Designing a nanobody against protein yippee-like

A phenylalanine on a loop, just ahead of a run of serines and a short helix, was the most distinctive residue of this site on protein yippee-like. Nearby lay strand residues and the target's N-terminal segment. The binder was a 125-residue nanobody, and both chains are numbered sequentially, with no antibody scheme. All structures and binding outcomes here were estimated by computation, and none was measured.

Target sequence: MKNSVTFKKDSYWQARGKYSRRLNIRCKKCNHLICTYQKDGPGNLRRLYFDRIFSSKSLVDLQDKNLKKVSDLRCSNCKEILGIPYIYVKEKRKAFRLFQDAIIKKVIKISHFG

Starting nanobody: QVQLVETGGGLVQAGGSLRLSCAASGRTDDILVMAWFRQAPGTEREFVALIDITGETDYADSVKGRFVISRDNDKNMAYLQMNSLKSEDTAIYYCGAALDIRRGWGTGAKDYDYWGQGTQVTVSS

The predicted pose of the binder on its target:
């Protein structure tokens, strides 16, 4: 049965081979769900681009904020630091640089042809 | 698909409280936002409250401080605790579910993919 959730399809998605995963990202310390995210391409999850975050509402709102006004990414439950904001220079995109040991990821959906 | 069923509506005196429940079934793992809207006769469906999968909430100004939305992801339930009810809260209350987040942040009815049948809330003076 086909899932109804769609992937954001733009030049970034296309540049990464039209292959994406929907991820649940949790705090490693307390297991609280931090966000849902679209990871484009097959690589490791090193960055959270603001334009690829699907939840929480407050994190989705960051797409429209000046980066200088964006605080560190912290767990909403236990306040553990999970990443820091910066500009990914190569694509001029706002993102969090993740602390890999602070998060857990789980794939919930993959885009592909069969 | 997703099916939504509201319960908990009824008749209540002004100043009273009521708790609505919304049970989701089907492919519920994809539900990113659950929300309550309401519709009085002759009006359009109006946003009341939303809660996303991470537990963040938003409320219409008319209900802030009186209504509390909550969600149990393990049971696929959303709840609306309605306190200090007023006659203008009289409406059919609908539960909505969105499988994708749109720029509207979920305050417009068009942002929601699935709806329940509605439950009547009537506040008498």
């Amino acid at each position: 049965m086909k899932n109804s959730v769609t992937f954001k399809k733009d030049s970034y998605w296309q540049a990464r081979g039209k292959y994406s995963r929907r991820l649940n990202i949790r705090c490693k310390k307390c297991n609280h769900l931090i966000c849902t995210y679209q990871k484009d391409g097959p690589g490791n999850l090193r960055r959270l681009y603001f334009d690829r975050i699907f939840s929480s509402k407050s994190l989705v709102d960051l797409q429209d904020k000046n980066l200088k006004k964006v605080s560190d990414l912290r767990c909403s439950n236990c306040k553990e630091i999970l990443g820091i904001p910066y500009i990914y220079v190569k694509e001029k995109r706002k993102a969090f640089r993740l602390f890999q040991d602070a998060i857990i990821k789980k794939v919930i959906k993959i885009s592909h042809f069969g | 698909q997703v099916q939504l069923v509201e319960t908990g509506g009824g008749l209540v005196q002004a100043g009273g409280s009521l708790r609505l429940s919304c049970a989701a079934s089907g492919r519920t793992d994809d539900i990113l936002v659950m929300a309550w809207f309401r519709q009085a006769p002759g009006t359009e469906r109006e946003f009341v409250a939303l809660i996303d999968i991470t537990g963040e909430t938003d409320y219409a100004d008319s209900v802030k401080g009186r209504f509390v939305i909550s969600r149990d992801n393990d049971k696929n339930m959303a709840y609306l605790q309605m306190n200090s009810l007023k006659s203008e809260d009289t409406a059919i209350y609908y539960c909505g579910a969105a499988l994708d987040i749109r720029r509207g942040w979920g305050t417009g009815a068009k942002d929601y993919d699935y709806w329940g049948q509605g439950t009547q809330v009537t506040v008498s003076s």

The nanobody's three binding loops, CDR1, CDR2 and CDR3, all reached the target in the starting model. Each variant was made from the best design so far, called the template, and compared with it. Mutations always refer to the nanobody.

1. Against the target, the D52Y+R103T variant was predicted to perform far worse than the template. Asp52 in CDR2 had rested against target Ser56 and hydrogen-bonded to the backbone of target Lys57, whereas Arg103 in CDR3 had no steady contact. The variant could not be placed reliably. A bulky tyrosine may have fitted poorly where a short carboxylate met the backbone, but the mutations were not separated.

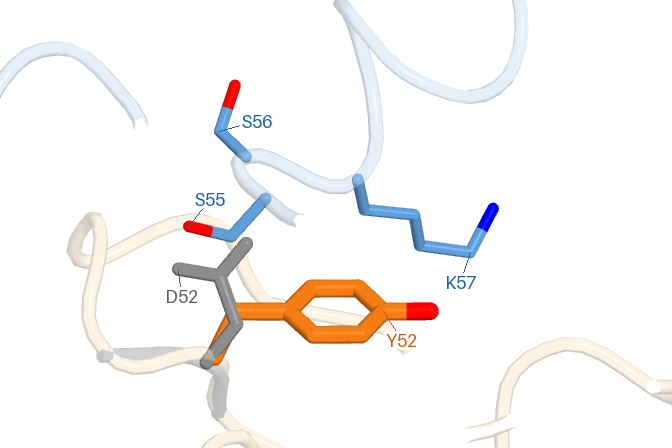
D52Y laid onto the template's pose beside target Ser55, Ser56 and Lys57, with the old side chain gray, the new one orange and target residues blue. The close-ups each come from a single predicted structure, whose polar contacts are dashed; only those that persist from model to model count as bonds in the text.

2. The computed verdict on L32I+E56G+R102Y was sharply reduced binding. Leu32 in CDR1 had packed against target Thr36 and Phe54, Glu56 in CDR2 had hydrogen-bonded to target Ser56 and Ser58, and Arg102 in CDR3 had no stable partner. No dependable pose emerged. Glycine removed the carboxylate that served the serines, a plausible cost, although the other mutations may have contributed.

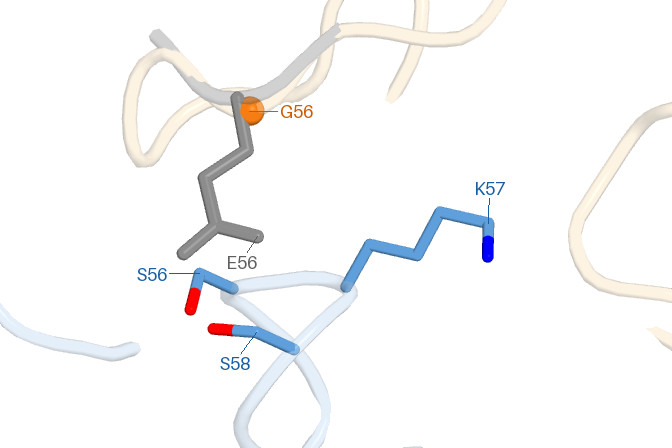
E56G laid onto the template's pose, with target Ser56, Lys57 and Ser58.

3. The D100N variant's predicted engagement with the target faded greatly. Asp100 in CDR3 had hydrogen-bonded to target Thr6, and with asparagine the complex became uncertain. An amide of similar size can also form hydrogen bonds, so the contacts did not explain so large a loss on this template.

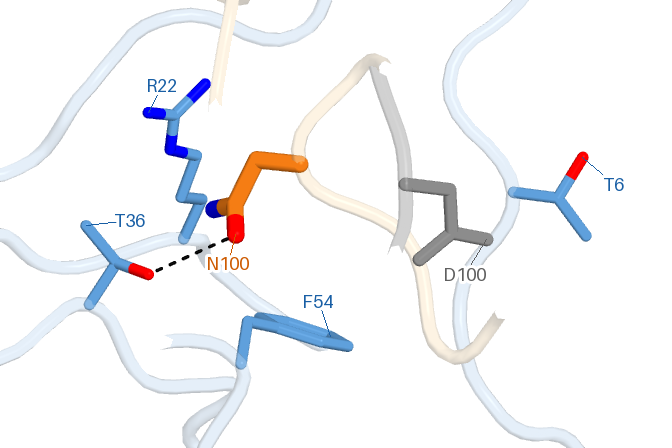
D100N with target Thr6, Arg22, Thr36 and Phe54.

4. I101L was predicted to perform on par with the template. Ile101 in CDR3 had lain against target Phe54 and Ser55, while leucine lay against target Lys57 instead. One nonpolar contact surface apparently substituted for another, and the mutation was not kept.

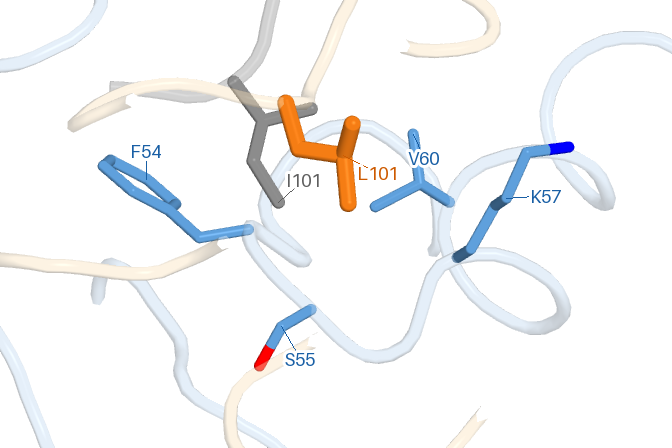
I101L among target Phe54, Ser55, Lys57 and Val60.

5. For G55R+D100N+I101F, the modelled verdict was reduced binding. Gly55 in CDR2 had made no lasting contact, but the CDR3 mutations altered the residues meeting target Thr6, Phe54 and Ser55. The variant had no trustworthy pose. Since D100N alone had already hurt this template, little could be concluded about the arginine or phenylalanine.

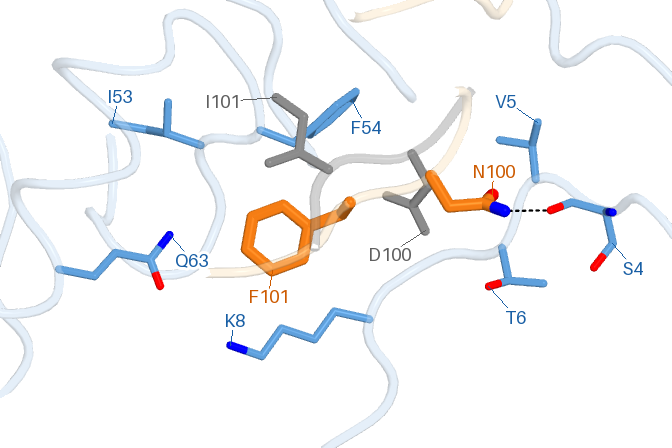
I101F and D100N near target Val5, Thr6, Ile53 and Phe54.

6. With R27W+L32Y+L50D, predicted engagement fell steeply. In CDR1, Arg27 had only grazed target Asn3, and Leu32 had sat against target Thr36 and Phe54. Leu50 in CDR2 had no steady contact. The new binding geometry was unresolved. Tyrosine might have crowded the leucine's space, or aspartate might have disturbed the nanobody itself.

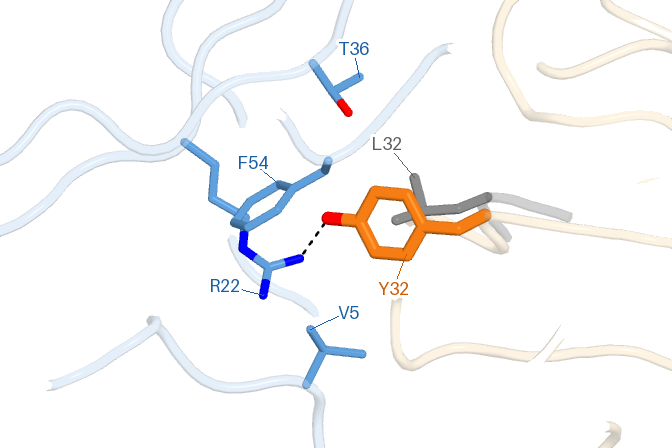
L32Y with target Val5, Arg22, Thr36 and Phe54.

7. L50S alone was predicted to perform far worse than the template. Leu50 had no regular partner on the target, yet replacing it left no credible pose, so lost contacts could not explain the result. The leucine perhaps supported the binding loops through nonpolar packing that neither serine nor the earlier aspartate could supply.

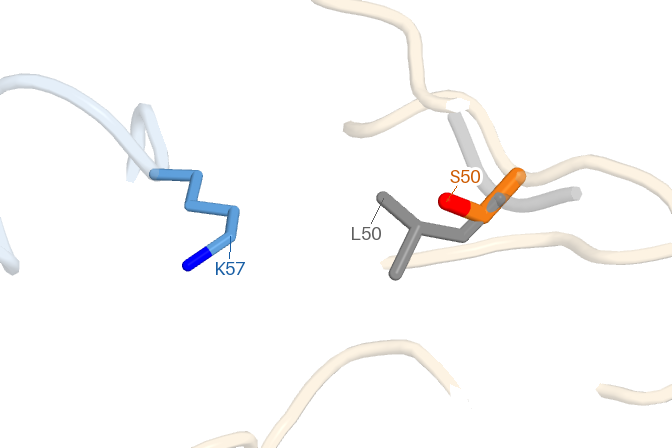
L50S with target Lys57.

8. The computed verdict on L50N+D52H was much weaker binding. Another polar residue replaced Leu50, and histidine displaced the carboxylate that had met the backbone of target Lys57. Again the complex could not be modelled with confidence. This agreed with a supporting role for Leu50, but left the histidine's own effect unknown.

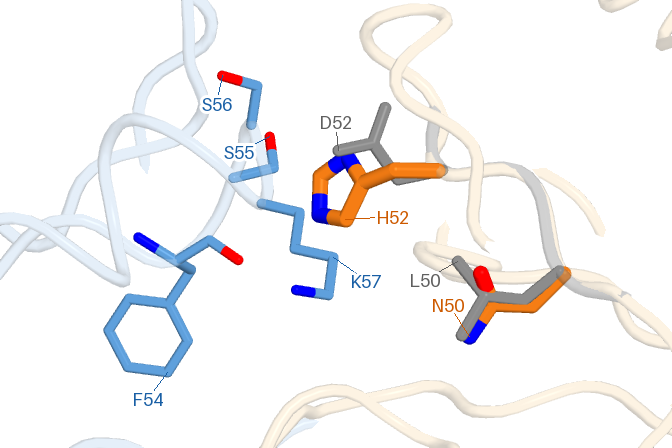
D52H and L50N laid onto the template's pose near target Phe54, Ser55, Ser56 and Lys57.

9. The D113E variant's predicted engagement intensified, and it became the template. Asp113 in CDR3 had no steady contact, whereas the longer glutamate just reached target Lys2. The pose shifted, and the nanobody's Ile101 lost its packing on target Phe54. Extending a negative charge toward a lysine may have helped, though such a faint contact hardly explained the gain.

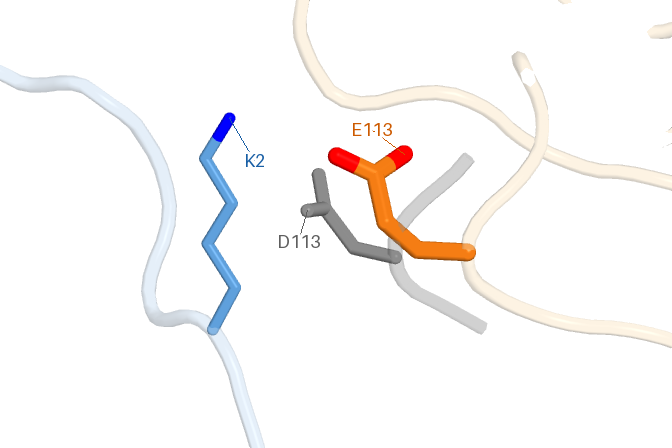
D113E with target Lys2.

10. G55L+D100N was predicted to perform far worse than the new template. Gly55 still had no stable partner, and in the shifted pose Asp100 only brushed target Val5 and Phe54. The variant found no reliable placement. These sparse contacts did not account for the loss, and neither mutation could be singled out.

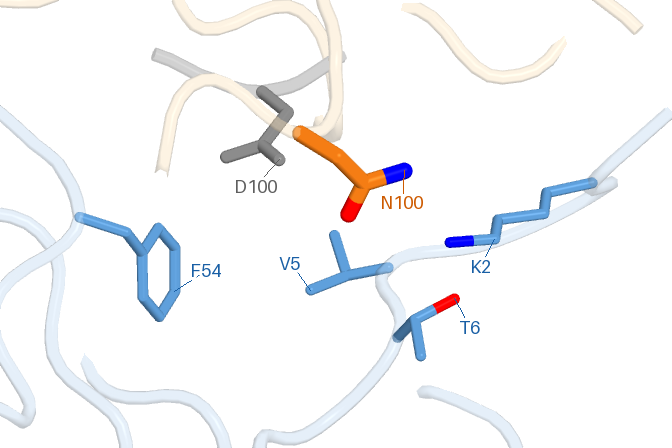
D100N with target Lys2, Val5, Thr6 and Phe54.

11. The modelled verdict on I53N+D100N was improved binding, and both mutations were carried forward. Ile53 in CDR2 had packed against target Leu33 and Thr36. Asparagine stayed against Leu33 and added hydrogen bonds to target Thr36 and Ser55. Asn100 packed on target Val5 and hydrogen-bonded to target Thr6 and the backbone of Ser4 and Thr6.

The pose moved again: the nanobody's Asp30 gained contacts with target Val5 and Arg22, its Tyr114 bonded to the backbone of target Asn3, and its Ile101 left target Ser55. Amides both donate and accept hydrogen bonds, which probably suited these hydroxyl and backbone groups. D100N had featured in three losing variants, so its value seemed to depend on its surroundings.

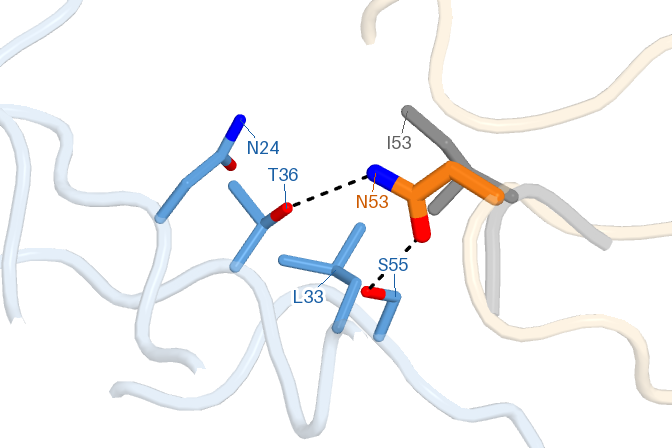
I53N among target Asn24, Leu33, Thr36 and Ser55.

12. With L99I+I101S+R102S, all in CDR3, predicted engagement strengthened, and the variant became the template. Ile99 kept the leucine's packing on target Ser4 and its backbone hydrogen bond to target Arg22, and also reached target Val5. Ile101 had only skimmed target Phe54, whereas serine packed against it and bonded to its backbone. Ser102 gave up the arginine's hydrogen bond to target Thr6 and lay lightly against target Val60. Smaller side chains may have let the loop sit closer, but the credit belonged to the set.

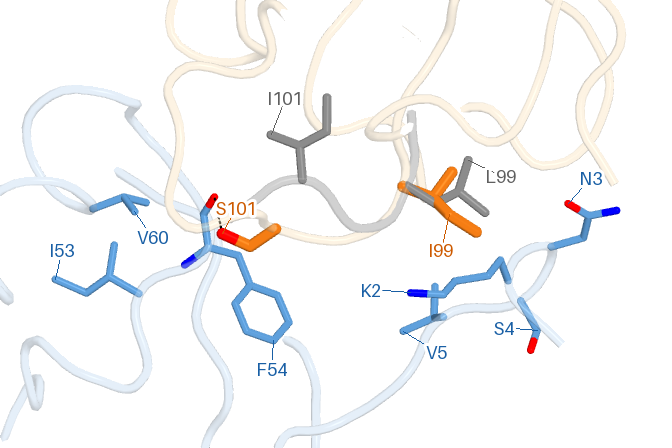
L99I and I101S with target Ser4, Val5, Phe54 and Val60.

13. Against the target, L32W+I99L was predicted to perform far worse than the template. Leu32 had been nestled against target Arg22, Thr36 and Phe54, and Ile99 against target Ser4 and Val5. No convincing pose remained. Because leucine at position 99 had served in earlier templates, the bulky tryptophan was the likelier cause.

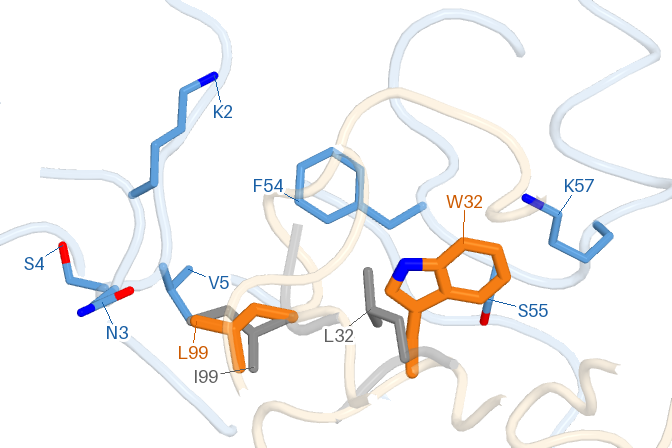
L32W and I99L laid onto the template's pose, with target Ser4, Val5, Phe54 and Lys57.

14. The computed verdict on G108K was essentially unchanged binding, so the template stayed. Neither glycine nor lysine at this CDR3 position made steady contact with the target. The nanobody's Arg27 no longer lay near the like-charged target Lys109, but this brought no evident benefit.

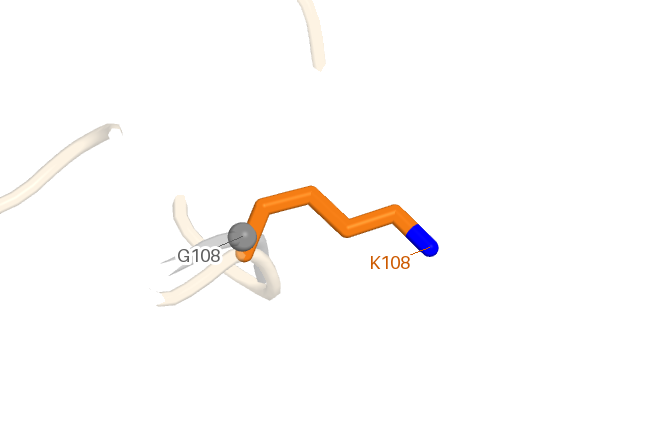
G108K, with no target residue close enough to be drawn.

15. Predicted engagement of the D52Y+N100W+W105Q variant faded sharply. Tyr52 packed on target Ser56 and Lys57 but lost the aspartate's backbone bond. Trp100 covered target Val5, Thr6 and Phe54 without the asparagine's hydrogen bonds. In CDR3, Gln105 still touched target Lys57 but lacked the bond that the backbone of Trp105 had made to it.

Elsewhere, the nanobody's Thr54 gained a hydrogen bond to target Ser56, while its Ile99 lost target Val5, its Tyr114 lost the bond to target Asn3, and its Arg27 left target Lys109. Taken together, the changes suggested that aromatic packing was a poor replacement for well-placed hydrogen bonds.

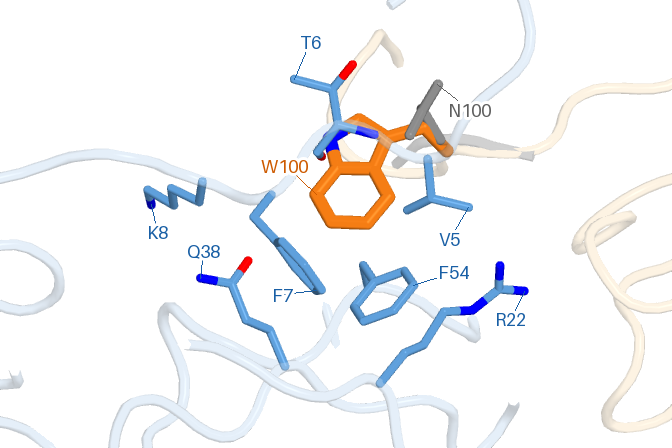
N100W with target Val5, Thr6, Arg22 and Phe54.

16. G55L+G108K was predicted to perform about as well as the template and was not kept. Where glycine had no steady contact, Leu55 grazed target His32. Lys108 again found no partner, and the nanobody's Arg27 came to rest on target Ser111. Both mutated positions appeared peripheral in this pose, so Leu55 was not harmful in every setting.

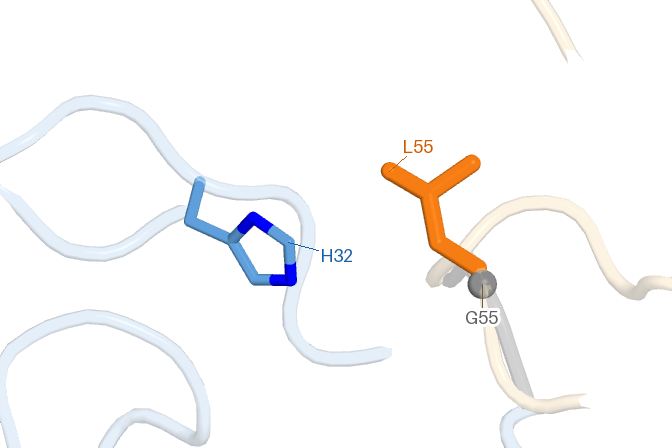
G55L beside target His32.

17. The modelled verdict on N53L+I99W+R103Y was greatly reduced binding. Leucine could not make the hydrogen bonds of Asn53 to target Thr36 and Ser55, and tryptophan added bulk where Ile99 had met target Ser4 and Val5. Tyrosine removed the salt bridge that Arg103 had by now formed with target Asp64. The pose was indeterminate, and any of these changes could have been responsible.

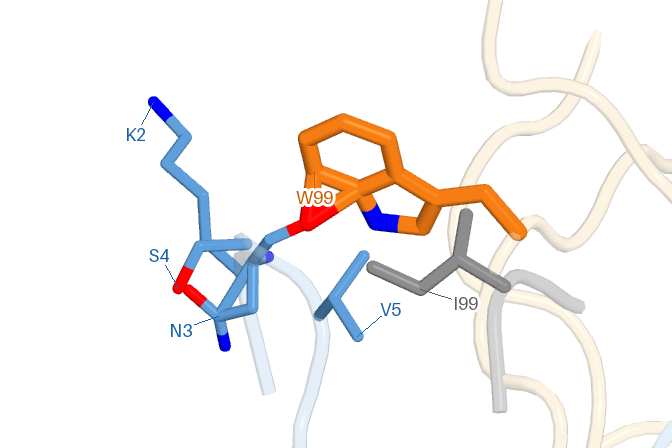
I99W with target Lys2, Asn3, Ser4 and Val5.

The best design overall was variant 12, which carried I53N+L99I+D100N+I101S+R102S+D113E. It had a confidently modelled interface and was predicted to bind far better than the starting nanobody.

Final nanobody: QVQLVETGGGLVQAGGSLRLSCAASGRTDDILVMAWFRQAPGTEREFVALIDNTGETDYADSVKGRFVISRDNDKNMAYLQMNSLKSEDTAIYYCGAAINSSRGWGTGAKDYEYWGQGTQVTVSS

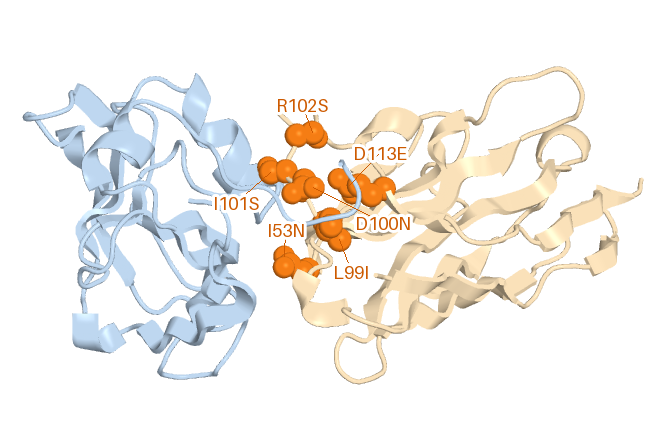
The whole final complex, with the target pale blue, the nanobody pale orange and side chains that differ from the start as orange spheres.

The predictions favored compact polar side chains facing the target's hydroxyls and exposed backbone. In CDR2, these were Asp52 at target Ser56 and Lys57 and Asn53 at target Thr36 and Ser55, with the longer Glu56 at target Ser56 and Ser58. In CDR3, they were Ser101 at target Phe54 and Asn100 along target Ser4 to Thr6, the latter successful only in the company of Asn53 and Glu113.

Medium-sized aliphatic residues suited the packing sites, with Leu32 against target Phe54 and Ile99 against target Val5. Around them, the nanobody's Trp105 lay on target Lys57, its Arg103 paired with target Asp64, and its Glu113 and Tyr114 met target Asn3. Changes at nanobody positions 55 and 108 made little difference in the final pose.

The predictions disfavored a polar residue in place of Leu50, even though it made no steady target contact. They also argued against deleting the Glu56 side chain or putting aromatic rings at nanobody positions 32, 52, 99 and 100, although those mutations were only ever tried in combinations.